Mutating an antibody Fv against a Coprococcus acetyltransferase

The target is a GNAT family acetyltransferase from Coprococcus, or possibly one domain of it. The site takes in its last helix, the C-terminal tail that follows, and a neighboring patch of strands and helix.

Target sequence: MITSDDILSLNFYNYGNPFTGSYQGMRYRIIKQKEAKDEEGNILKEEGLLAVIWPEPFAYEKTQDALKTTQLFPFSEEGKAQVIEWLNASWEKGIYKNETI

Starting Fv: VH: EVQLVQSGAEVKKPGASVKVSCKASGYLNIFDARHWVRQAPGQGLEWIGGIRPALGRIKYRQKFQGRVTMTADTSTSTVYMELSSLRSEDTAVYYCAREAAKYGRDDSIYGLDVWGQGTLVTVSS VL: DVQVTQSPSSLSASVGDRVTITCRSSQSLLLRSGSNRLSWYLHKPGKAPQLLIYEASNRLSGVPDRFSGSGSGTDFTLTISSLQPEDFATYYCMQSYKVPYTFGQGTKVEIK

Structure prediction before any mutation:
Amino acid sequence: MITSDDILSLNFYNYGNPFTGSYQGMRYRIIKQKEAKDEEGNILKEEGLLAVIWPEPFAYEKTQDALKTTQLFPFSEEGKAQVIEWLNASWEKGIYKNETI
Amino acid sequence: EVQLVQSGAEVKKPGASVKVSCKASGYLNIFDARHWVRQAPGQGLEWIGGIRPALGRIKYRQKFQGRVTMTADTSTSTVYMELSSLRSEDTAVYYCAREAAKYGRDDSIYGLDVWGQGTLVTVSS
Amino acid sequence: DVQVTQSPSSLSASVGDRVTITCRSSQSLLLRSGSNRLSWYLHKPGKAPQLLIYEASNRLSGVPDRFSGSGSGTDFTLTISSLQPEDFATYYCMQSYKVPYTFGQGTKVEIK
Repeated sequence: MITSDDILSLNFYNYGNPFTGSYQGMRYRIIKQKEAKDEEGNILKEEGLLAVIWPEPFAYEKTQDALKTTQLFPFSEEGKAQVIEWLNASWEKGIYKNETI
Repeated sequence: EVQLVQSGAEVKKPGASVKVSCKASGYLNIFDARHWVRQAPGQGLEWIGGIRPALGRIKYRQKFQGRVTMTADTSTSTVYMELSSLRSEDTAVYYCAREAAKYGRDDSIYGLDVWGQGTLVTVSS
Repeated sequence: DVQVTQSPSSLSASVGDRVTITCRSSQSLLLRSGSNRLSWYLHKPGKAPQLLIYEASNRLSGVPDRFSGSGSGTDFTLTISSLQPEDFATYYCMQSYKVPYTFGQGTKVEIK
């Protein structure tokens, strides 16, 4: 089970650093998504914790986009808790478990 | 809209092997699994094993381990099941079935929602 | 291995009757998410099996609403609220909690 000890503090992400981990056949990556606007001030990207999951065995960069599932969460302690819940629920319902097909 | 079409009926002698194909037509998610299920005369449904080609994952019921081989040709969306050292009790209708995988989504159907028409394999001396 | 056992093995009923079939698992099929890895199938002679219910209680699109599933953990029920002539078939539960996936022995429903 993924816990708060398995992922890093918001301060780590605030500097733009990604964090990559794995849990029993599921790979995941967490990074801060910065707000981005076009020249007219329209929001193109919202700020948050961007979480991505995909199946082993390849790294993020070597895994096809079709194999990746992405979710954005608030950049806050509440959002970090939501990431943890989402990672565990995704592993539980996903195709990553070795005990299933 | 997804359809599974299996190869035709086979008659085999004890000790032979049989290879049944299962081709998917229509839209197929790259993460979908294919399962093989059989029904012998007068018997219930029996899960043989399954394959999820995108993950390279293959699992067999232990009683078939060593006699069954499942393979996939992803270029044709076709899965094969080969059963060797056939016995008379292997006489059955063999079905392939699709398990839809919506990778990390709550709307996944966790069941065998599309079935092939079945392939009768008769093993007789 | 996870075993699933159905009851009854067979039954006879009249059109319009309420029919209940049970499935019991040797261990819990309940995920932390609250979903149960139990599905129900209908199988008629000469035809492929058909999925009716997935995750214990979700009716597959196109399945008549007289079919419903309930239960959680180890005890599950398929209910046909008003049996129709086309409902004569053998019904199976299957667990997909872990390999090997296993079917119940089947329940044959005969129309009087």

All structures here are models, and each mutation's effect on binding is calculated rather than measured. Numbering runs sequentially along each chain instead of following an antibody scheme. Antibody residues are marked heavy-chain or light-chain, and the rest belong to the target.

The first candidate combines heavy-chain D106E with light-chain L31N, S33E and Y101H. Heavy-chain Asp106 grazes the target's Lys93, while light-chain Leu31 and Ser33 rest on Glu92 and Lys93, respectively. Light-chain Tyr101 lies against the terminal Ile101 and hydrogen bonds to its backbone. Predicted binding is far weaker than for the starting Fv. No reliable pose emerges, but a glutamate near Glu92 could be repelled, and histidine may be too short to replace the tyrosine.

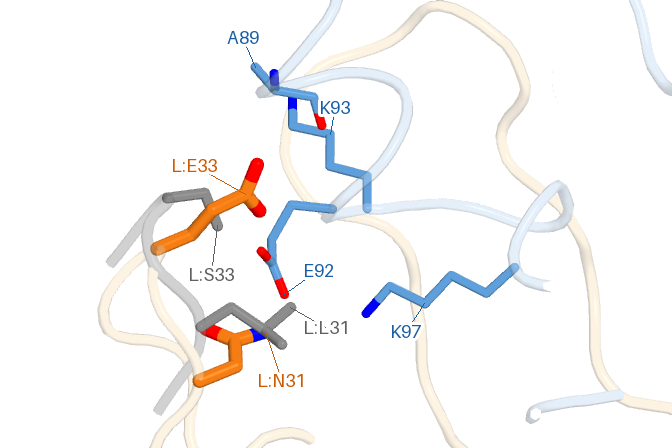
Light-chain S33E and L31N near target Glu92, Lys93 and Lys97, with old side chains in gray, new ones in orange and target residues in blue. In every panel, a dashed line is a polar contact in that particular model; the text goes by what most predictions agree on, which may be fewer bonds.

Next, heavy-chain R52L is paired with light-chain V99Y. Heavy-chain Arg52 touches Ile95 and Ile101 and hydrogen bonds to the latter's backbone. Light-chain Val99 pairs backbone to backbone with Glu99 and contacts Thr100 and Ile101. The pair is predicted to be very damaging, and the model cannot place the antibody with confidence. Leucine cannot supply arginine's hydrogen bond, and tyrosine may crowd the tail.

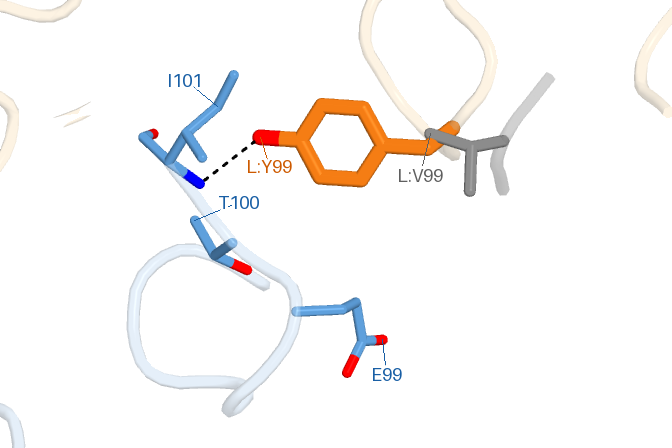
Light-chain V99Y beside target Glu99, Thr100 and Ile101.

Light-chain R32Y and Y101F replace an arginine resting on Met1 and the tyrosine that holds Ile101. This is computed to be unfavorable. The pose is uncertain, though loss of the hydroxyl that bonds to the Ile101 backbone is a plausible cause.

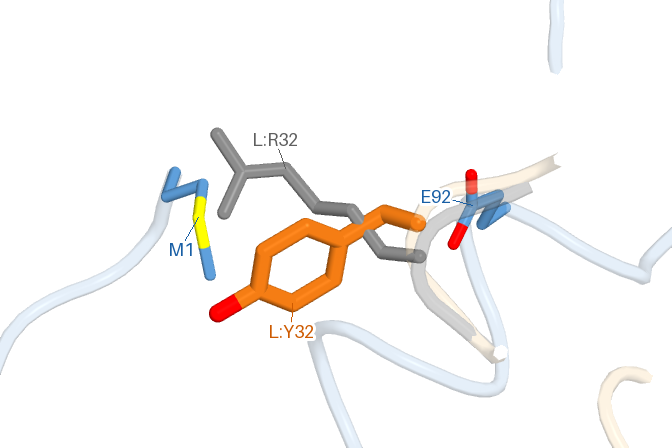
Light-chain R32Y with target Met1 and Glu92.

Heavy-chain R52Y and L55Y both fall in CDR-H2, where the arginine contacts Ile95 and Ile101 and the leucine covers Pro55 and Ile95. Together they are predicted to destabilize the complex severely, leaving no dependable pose. Two rings may be too bulky around Ile95.

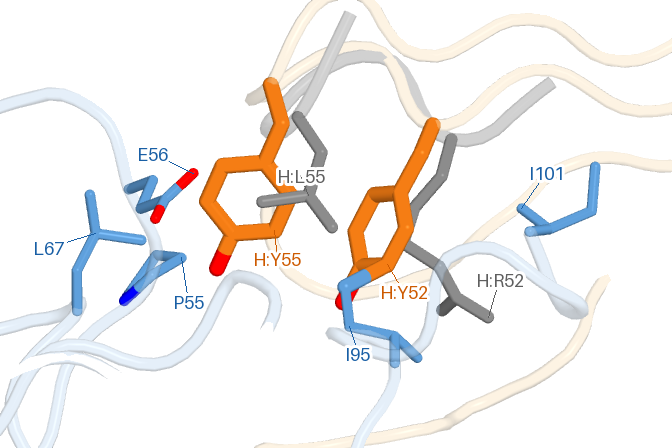
Heavy-chain L55Y and R52Y around target Pro55, Ile95 and Ile101.

Another candidate changes the same two residues by heavy-chain R52I and L55Y. Predicted binding is weaker than for the starting Fv, again without a trustworthy pose. Both versions remove the arginine and enlarge the leucine, so either change could be responsible.

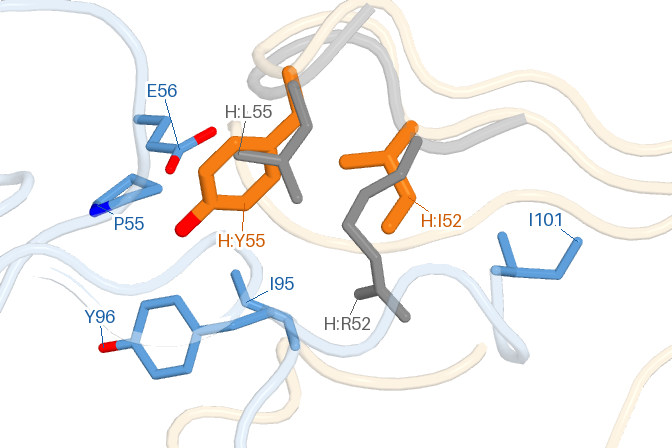
Heavy-chain L55Y and R52I, laid onto the earlier design's pose, near target Pro55, Ile95 and Ile101.

Heavy-chain K59F and Y110E come with light-chain S33W and R37Y. Heavy-chain Lys59 hydrogen bonds to Asn98 and touches Ile101, and heavy-chain Tyr110 contacts Lys93 and bonds to its backbone. Light-chain Ser33 also meets Lys93, while light-chain Arg37 skims Glu92 and Lys93. The set is computed to be highly unfavorable. Its contacts cannot be read reliably, but it probably sacrifices hydrogen bonds on both helix and tail.

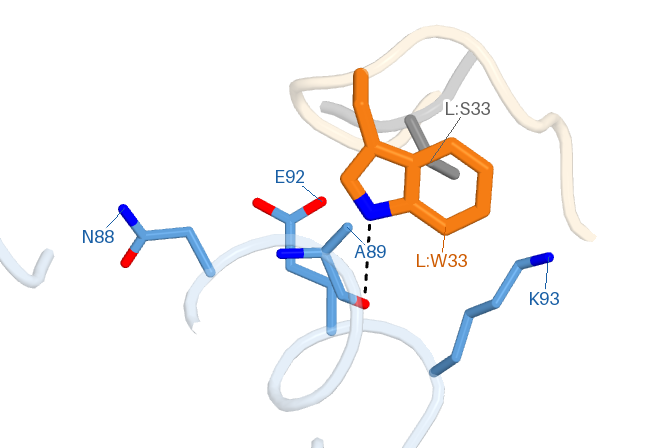
Light-chain S33W beside target Ala89, Glu92 and Lys93.

Light-chain S33T and S35D alter two CDR-L1 serines, the first lying against Lys93 and the second hydrogen bonding to it. Predicted binding is much stronger, and this becomes the best design so far. The threonine spans Ala89, Glu92 and Lys93, and the aspartate forms a salt bridge with Lys93. An extra methyl group on the helix and a complementary charge could both help, though their shares cannot be separated.

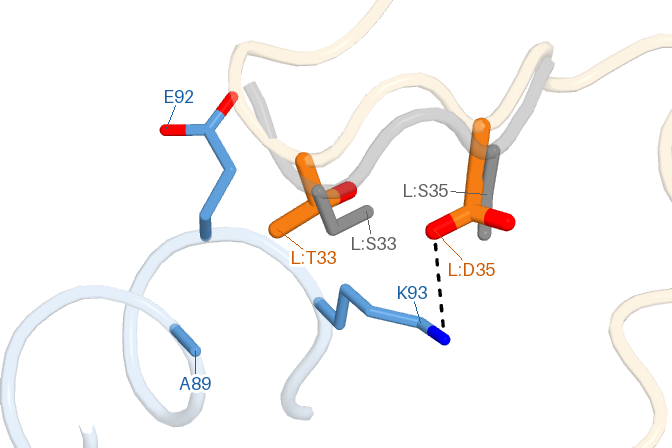
Light-chain S33T and S35D with target Ala89, Glu92 and Lys93.

On that background come heavy-chain L55D and Y110S plus light-chain R32L and D35S. Heavy-chain Leu55 covers Pro55 and Ile95, and heavy-chain Tyr110 and light-chain Asp35 both hold Lys93. Light-chain Arg32 touches Met1 and Glu92, bonding to the latter through its own backbone. The combination is predicted to be severely damaging, with no well-defined pose. Putting a charge on a hydrophobic patch while stripping partners from Lys93 may explain it.

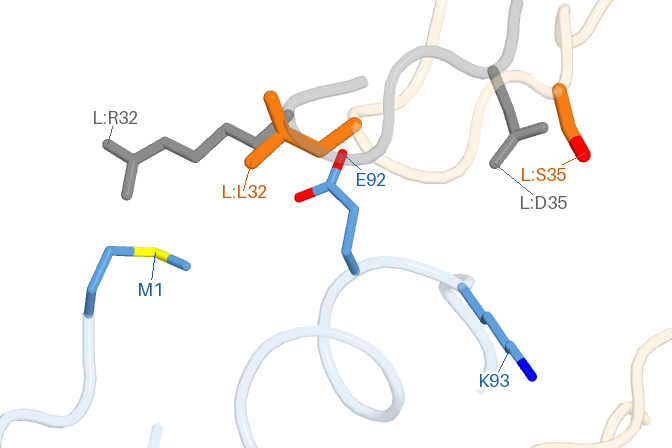
Light-chain R32L and D35S near target Met1, Glu92 and Lys93.

The next candidate carries heavy-chain F31K and H35L with light-chain D35S and S96H. Heavy-chain Phe31 sits on Leu67 and Ile95, and heavy-chain His35 on Ile101. Light-chain Asp35 makes the Lys93 salt bridge, and light-chain Ser96 only brushes Thr100. The result is computed to be favorable, and all four mutations are carried forward.

Heavy-chain Lys31 keeps the phenylalanine's contacts and adds hydrogen bonds to Thr69 and the Leu67 backbone. Heavy-chain Leu35 still meets Ile101, and light-chain His96 remains marginal. Heavy-chain Arg105, Asp106 and Asp107 pick up Trp86, Ser90 and Thr69, respectively. These gains apparently outweigh losing both the salt bridge and the hold of heavy-chain Tyr110 on Lys93, but no single mutation can be credited.

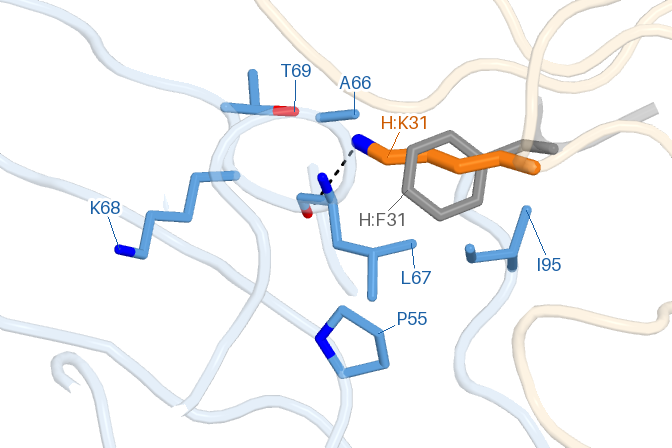
Heavy-chain F31K among target Leu67, Thr69 and Ile95.

Heavy-chain A54I and S108G are then tested with light-chain L31R and R32K. Heavy-chain Ala54 and Ser108 just reach Leu67 and Lys93, respectively. Light-chain Leu31 lies on Glu92 and Lys93, and light-chain Arg32 touches Met1 and now forms a salt bridge with Glu92. Predicted binding comes out far weaker. Light-chain Arg31 gains a salt bridge with Glu99 but sits close to Lys97, while light-chain Lys32 merely touches Glu92. Heavy-chain Ile54 meets Leu67, heavy-chain Gly108 has no steady partner, and heavy-chain Ile30 loses Ala66 and Leu67. Repulsion from Lys97 and the lost bonds to Glu92 may cost more than the new contacts return.

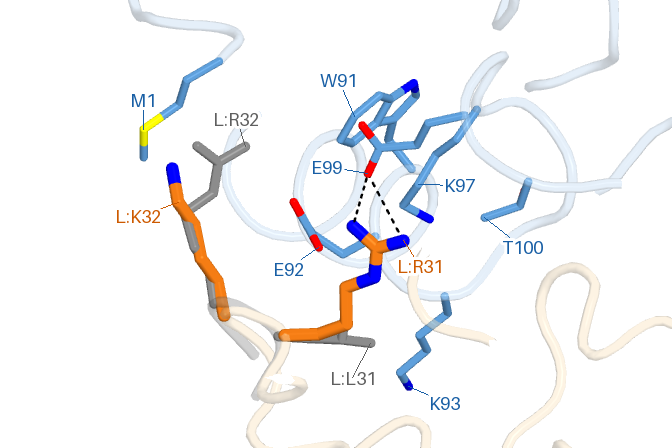
Light-chain L31R and R32K with target Glu92, Lys97 and Glu99.

Heavy-chain G50R, R57K, G104M and S108L follow. Heavy-chain Arg57 hydrogen bonds to the backbone of Ile95, Tyr96, Lys97, Thr100 and Ile101. The others make glancing contact: heavy-chain Gly50 with Ile101, heavy-chain Gly104 with Thr69 and Thr70, and heavy-chain Ser108 with Lys93. This candidate is predicted to destabilize the complex greatly and yields no credible pose. Lysine probably cannot reproduce arginine's network, and the glycine sites may lack room for long side chains.

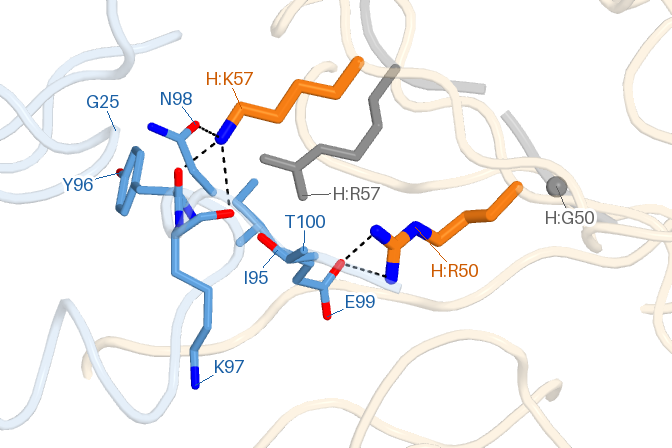
Heavy-chain R57K and G50R along target residues Ile95 to Thr100.

Heavy-chain L35V, G50D and R52F, with light-chain Y101F, all change residues around Ile101, including the arginine and tyrosine that bond to its backbone. They are computed to be very unfavorable. The pose is unresolved, but Ile101 ends the modeled chain, and removing hydrogen bond donors while adding an acid should suit a terminal carboxylate poorly.

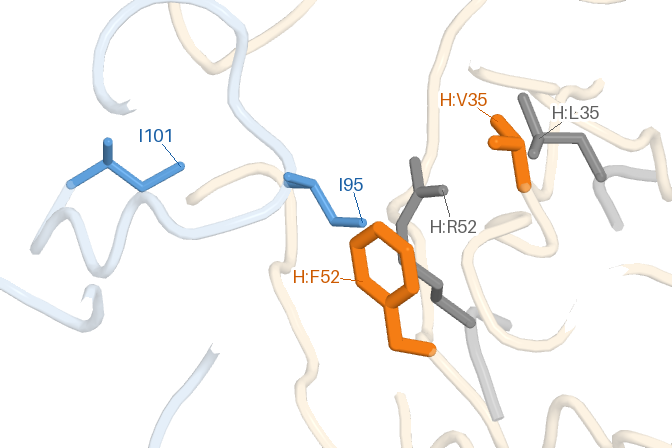
Heavy-chain R52F and L35V beside target Ile95 and Ile101.

Heavy-chain R57Y and D107E replace the arginine that binds the tail's backbone and an aspartate bonded to Thr69 and Tyr96. Much weaker binding is predicted. The glutamate keeps both partners, whereas the tyrosine only rests on Ile101, and light-chain Val99 loses touch with Ile101. The missing arginine network is the likelier cause.

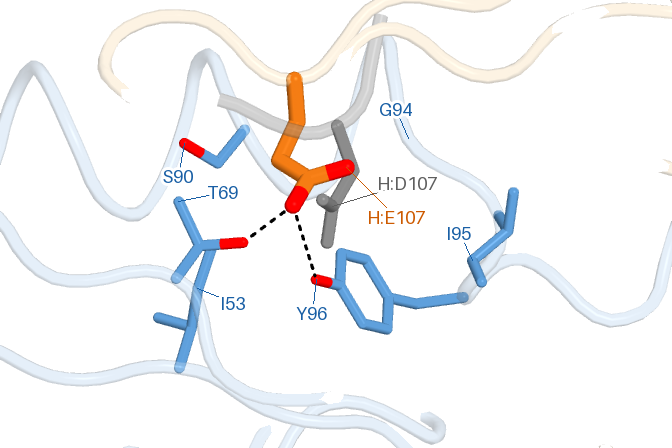
Heavy-chain D107E near target Thr69 and Tyr96.

Heavy-chain K59Q, R105V and I109Y are joined by light-chain Y101W. Heavy-chain Lys59 bonds to Asn98, and the backbone of heavy-chain Arg105 to Trp86. Heavy-chain Ile109 pairs with the Lys93 backbone and covers Gly94 and Ile95, while light-chain Tyr101 holds Thr100 and Ile101. These mutations are predicted to be highly damaging. The glutamine bonds to the Thr100 backbone instead of Asn98, and the tryptophan touches Ile101 without a hydrogen bond. The valine moves to Ala89 and Lys93, and heavy-chain Tyr109 hardly reaches the target. A rearranged CDR-H3 and a looser hold on the tail could both contribute.

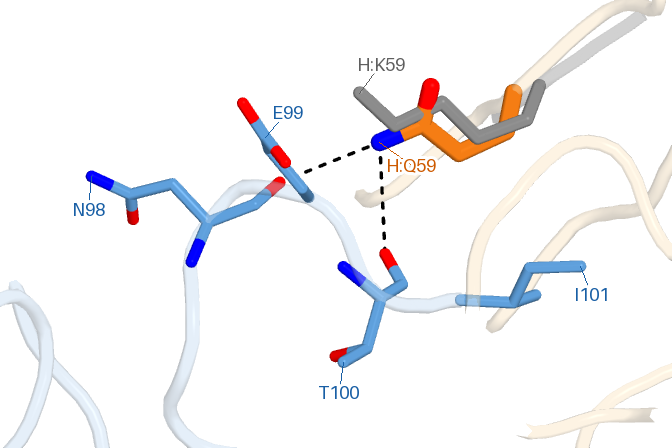
Heavy-chain K59Q with target Asn98, Thr100 and Ile101.

Heavy-chain D107P and light-chain S35D change the aspartate bonded to Thr69 and Tyr96 and a serine that now has no steady contact. The pair is predicted to be advantageous and becomes the best design so far. The proline lies on Ser90 and Lys93, its backbone bonding to Lys93, and light-chain Asp35 restores the salt bridge. The Trp86 hydrogen bond passes to heavy-chain Gly104, and heavy-chain Arg105 gains Phe73, although heavy-chain Lys31 loses its bond to Leu67. The benefit may come from the charge pair, a stiffer loop, or both.

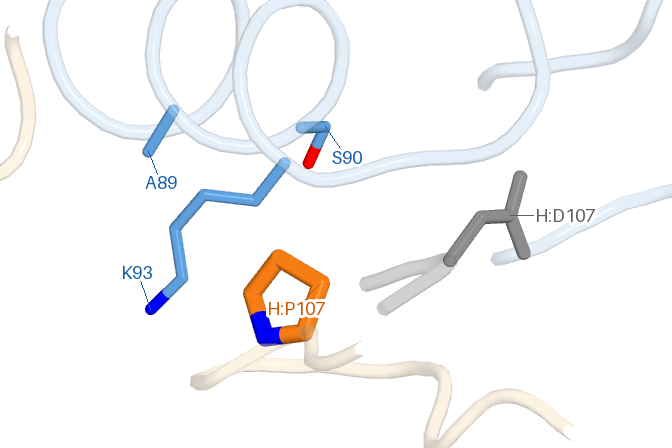
Heavy-chain D107P by target Ala89, Ser90 and Lys93, with the old binder laid onto the new pose.

Heavy-chain G104I and light-chain T33I replace the glycine bonded to Trp86 and the threonine spanning Ala89, Glu92 and Lys93. Predicted binding is weaker. Light-chain Ile33 keeps those contacts, but heavy-chain Ile104 has no steady partner. Heavy-chain Arg105 loses Phe73, heavy-chain Pro107 loses its hydrogen bond, and light-chain Leu31 leaves Lys93. This suggests that the CDR-H3 conformation depends on glycine's small size or flexibility.

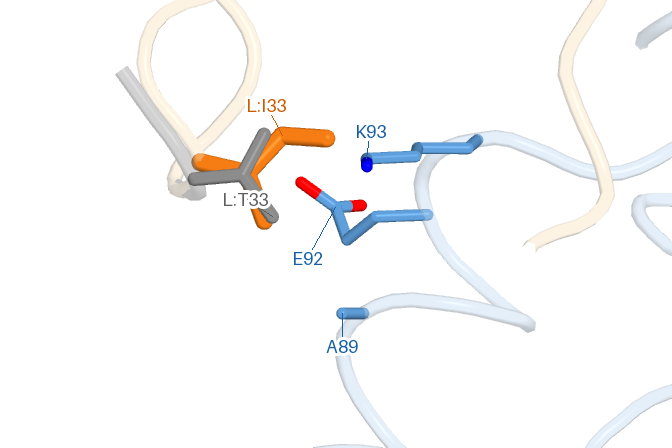
Light-chain T33I against target Ala89, Glu92 and Lys93.

The best design overall carries heavy-chain F31K, H35L and D107P with light-chain S33T, S35D and S96H. Its interface is modeled with confidence, and its predicted binding is far stronger than that of the starting Fv.

Final Fv: VH: EVQLVQSGAEVKKPGASVKVSCKASGYLNIKDARLWVRQAPGQGLEWIGGIRPALGRIKYRQKFQGRVTMTADTSTSTVYMELSSLRSEDTAVYYCAREAAKYGRDPSIYGLDVWGQGTLVTVSS VL: DVQVTQSPSSLSASVGDRVTITCRSSQSLLLRTGDNRLSWYLHKPGKAPQLLIYEASNRLSGVPDRFSGSGSGTDFTLTISSLQPEDFATYYCMQHYKVPYTFGQGTKVEIK

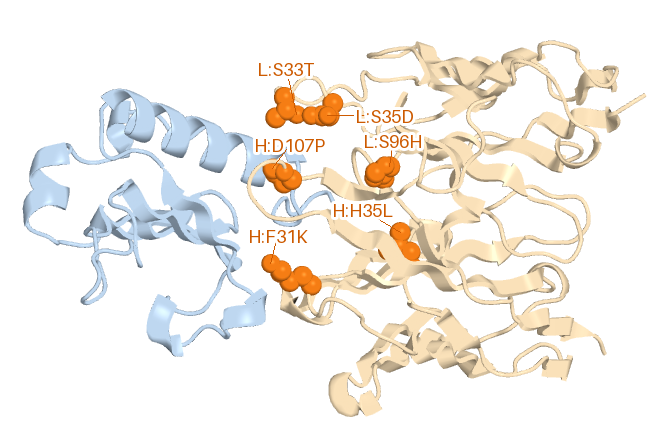
The whole final complex, with the target in pale blue, the binder in pale orange and side chains that differ from the start as orange spheres.

The predictions favor a binder that encloses the target's tail. Heavy-chain Leu35 and Trp47 and light-chain Val99 give Ile101 nonpolar surroundings, while heavy-chain Arg52, Arg57 and Lys59 and light-chain Tyr101 donate hydrogen bonds to the tail's backbone. Next to it, they favor a hydrophobic heavy-chain Leu55 over Pro55 and Ile95, and a long side chain with a polar tip, heavy-chain Lys31, across Leu67 and Thr69.

On the helix, the preferred arrangement puts a compact light-chain Thr33 by Ala89, light-chain Leu31 and Arg32 by Glu92, and an acidic light-chain Asp35 opposite Lys93, with heavy-chain Gly104 and Pro107 fitting CDR-H3 alongside. Because the mutations come in groups, the cautions are inferences: avoid removing the tail's hydrogen bond donors, putting acids by Ile101 or the Pro55 patch, placing positive charge near Lys97, or filling the interface glycine sites with bulky side chains.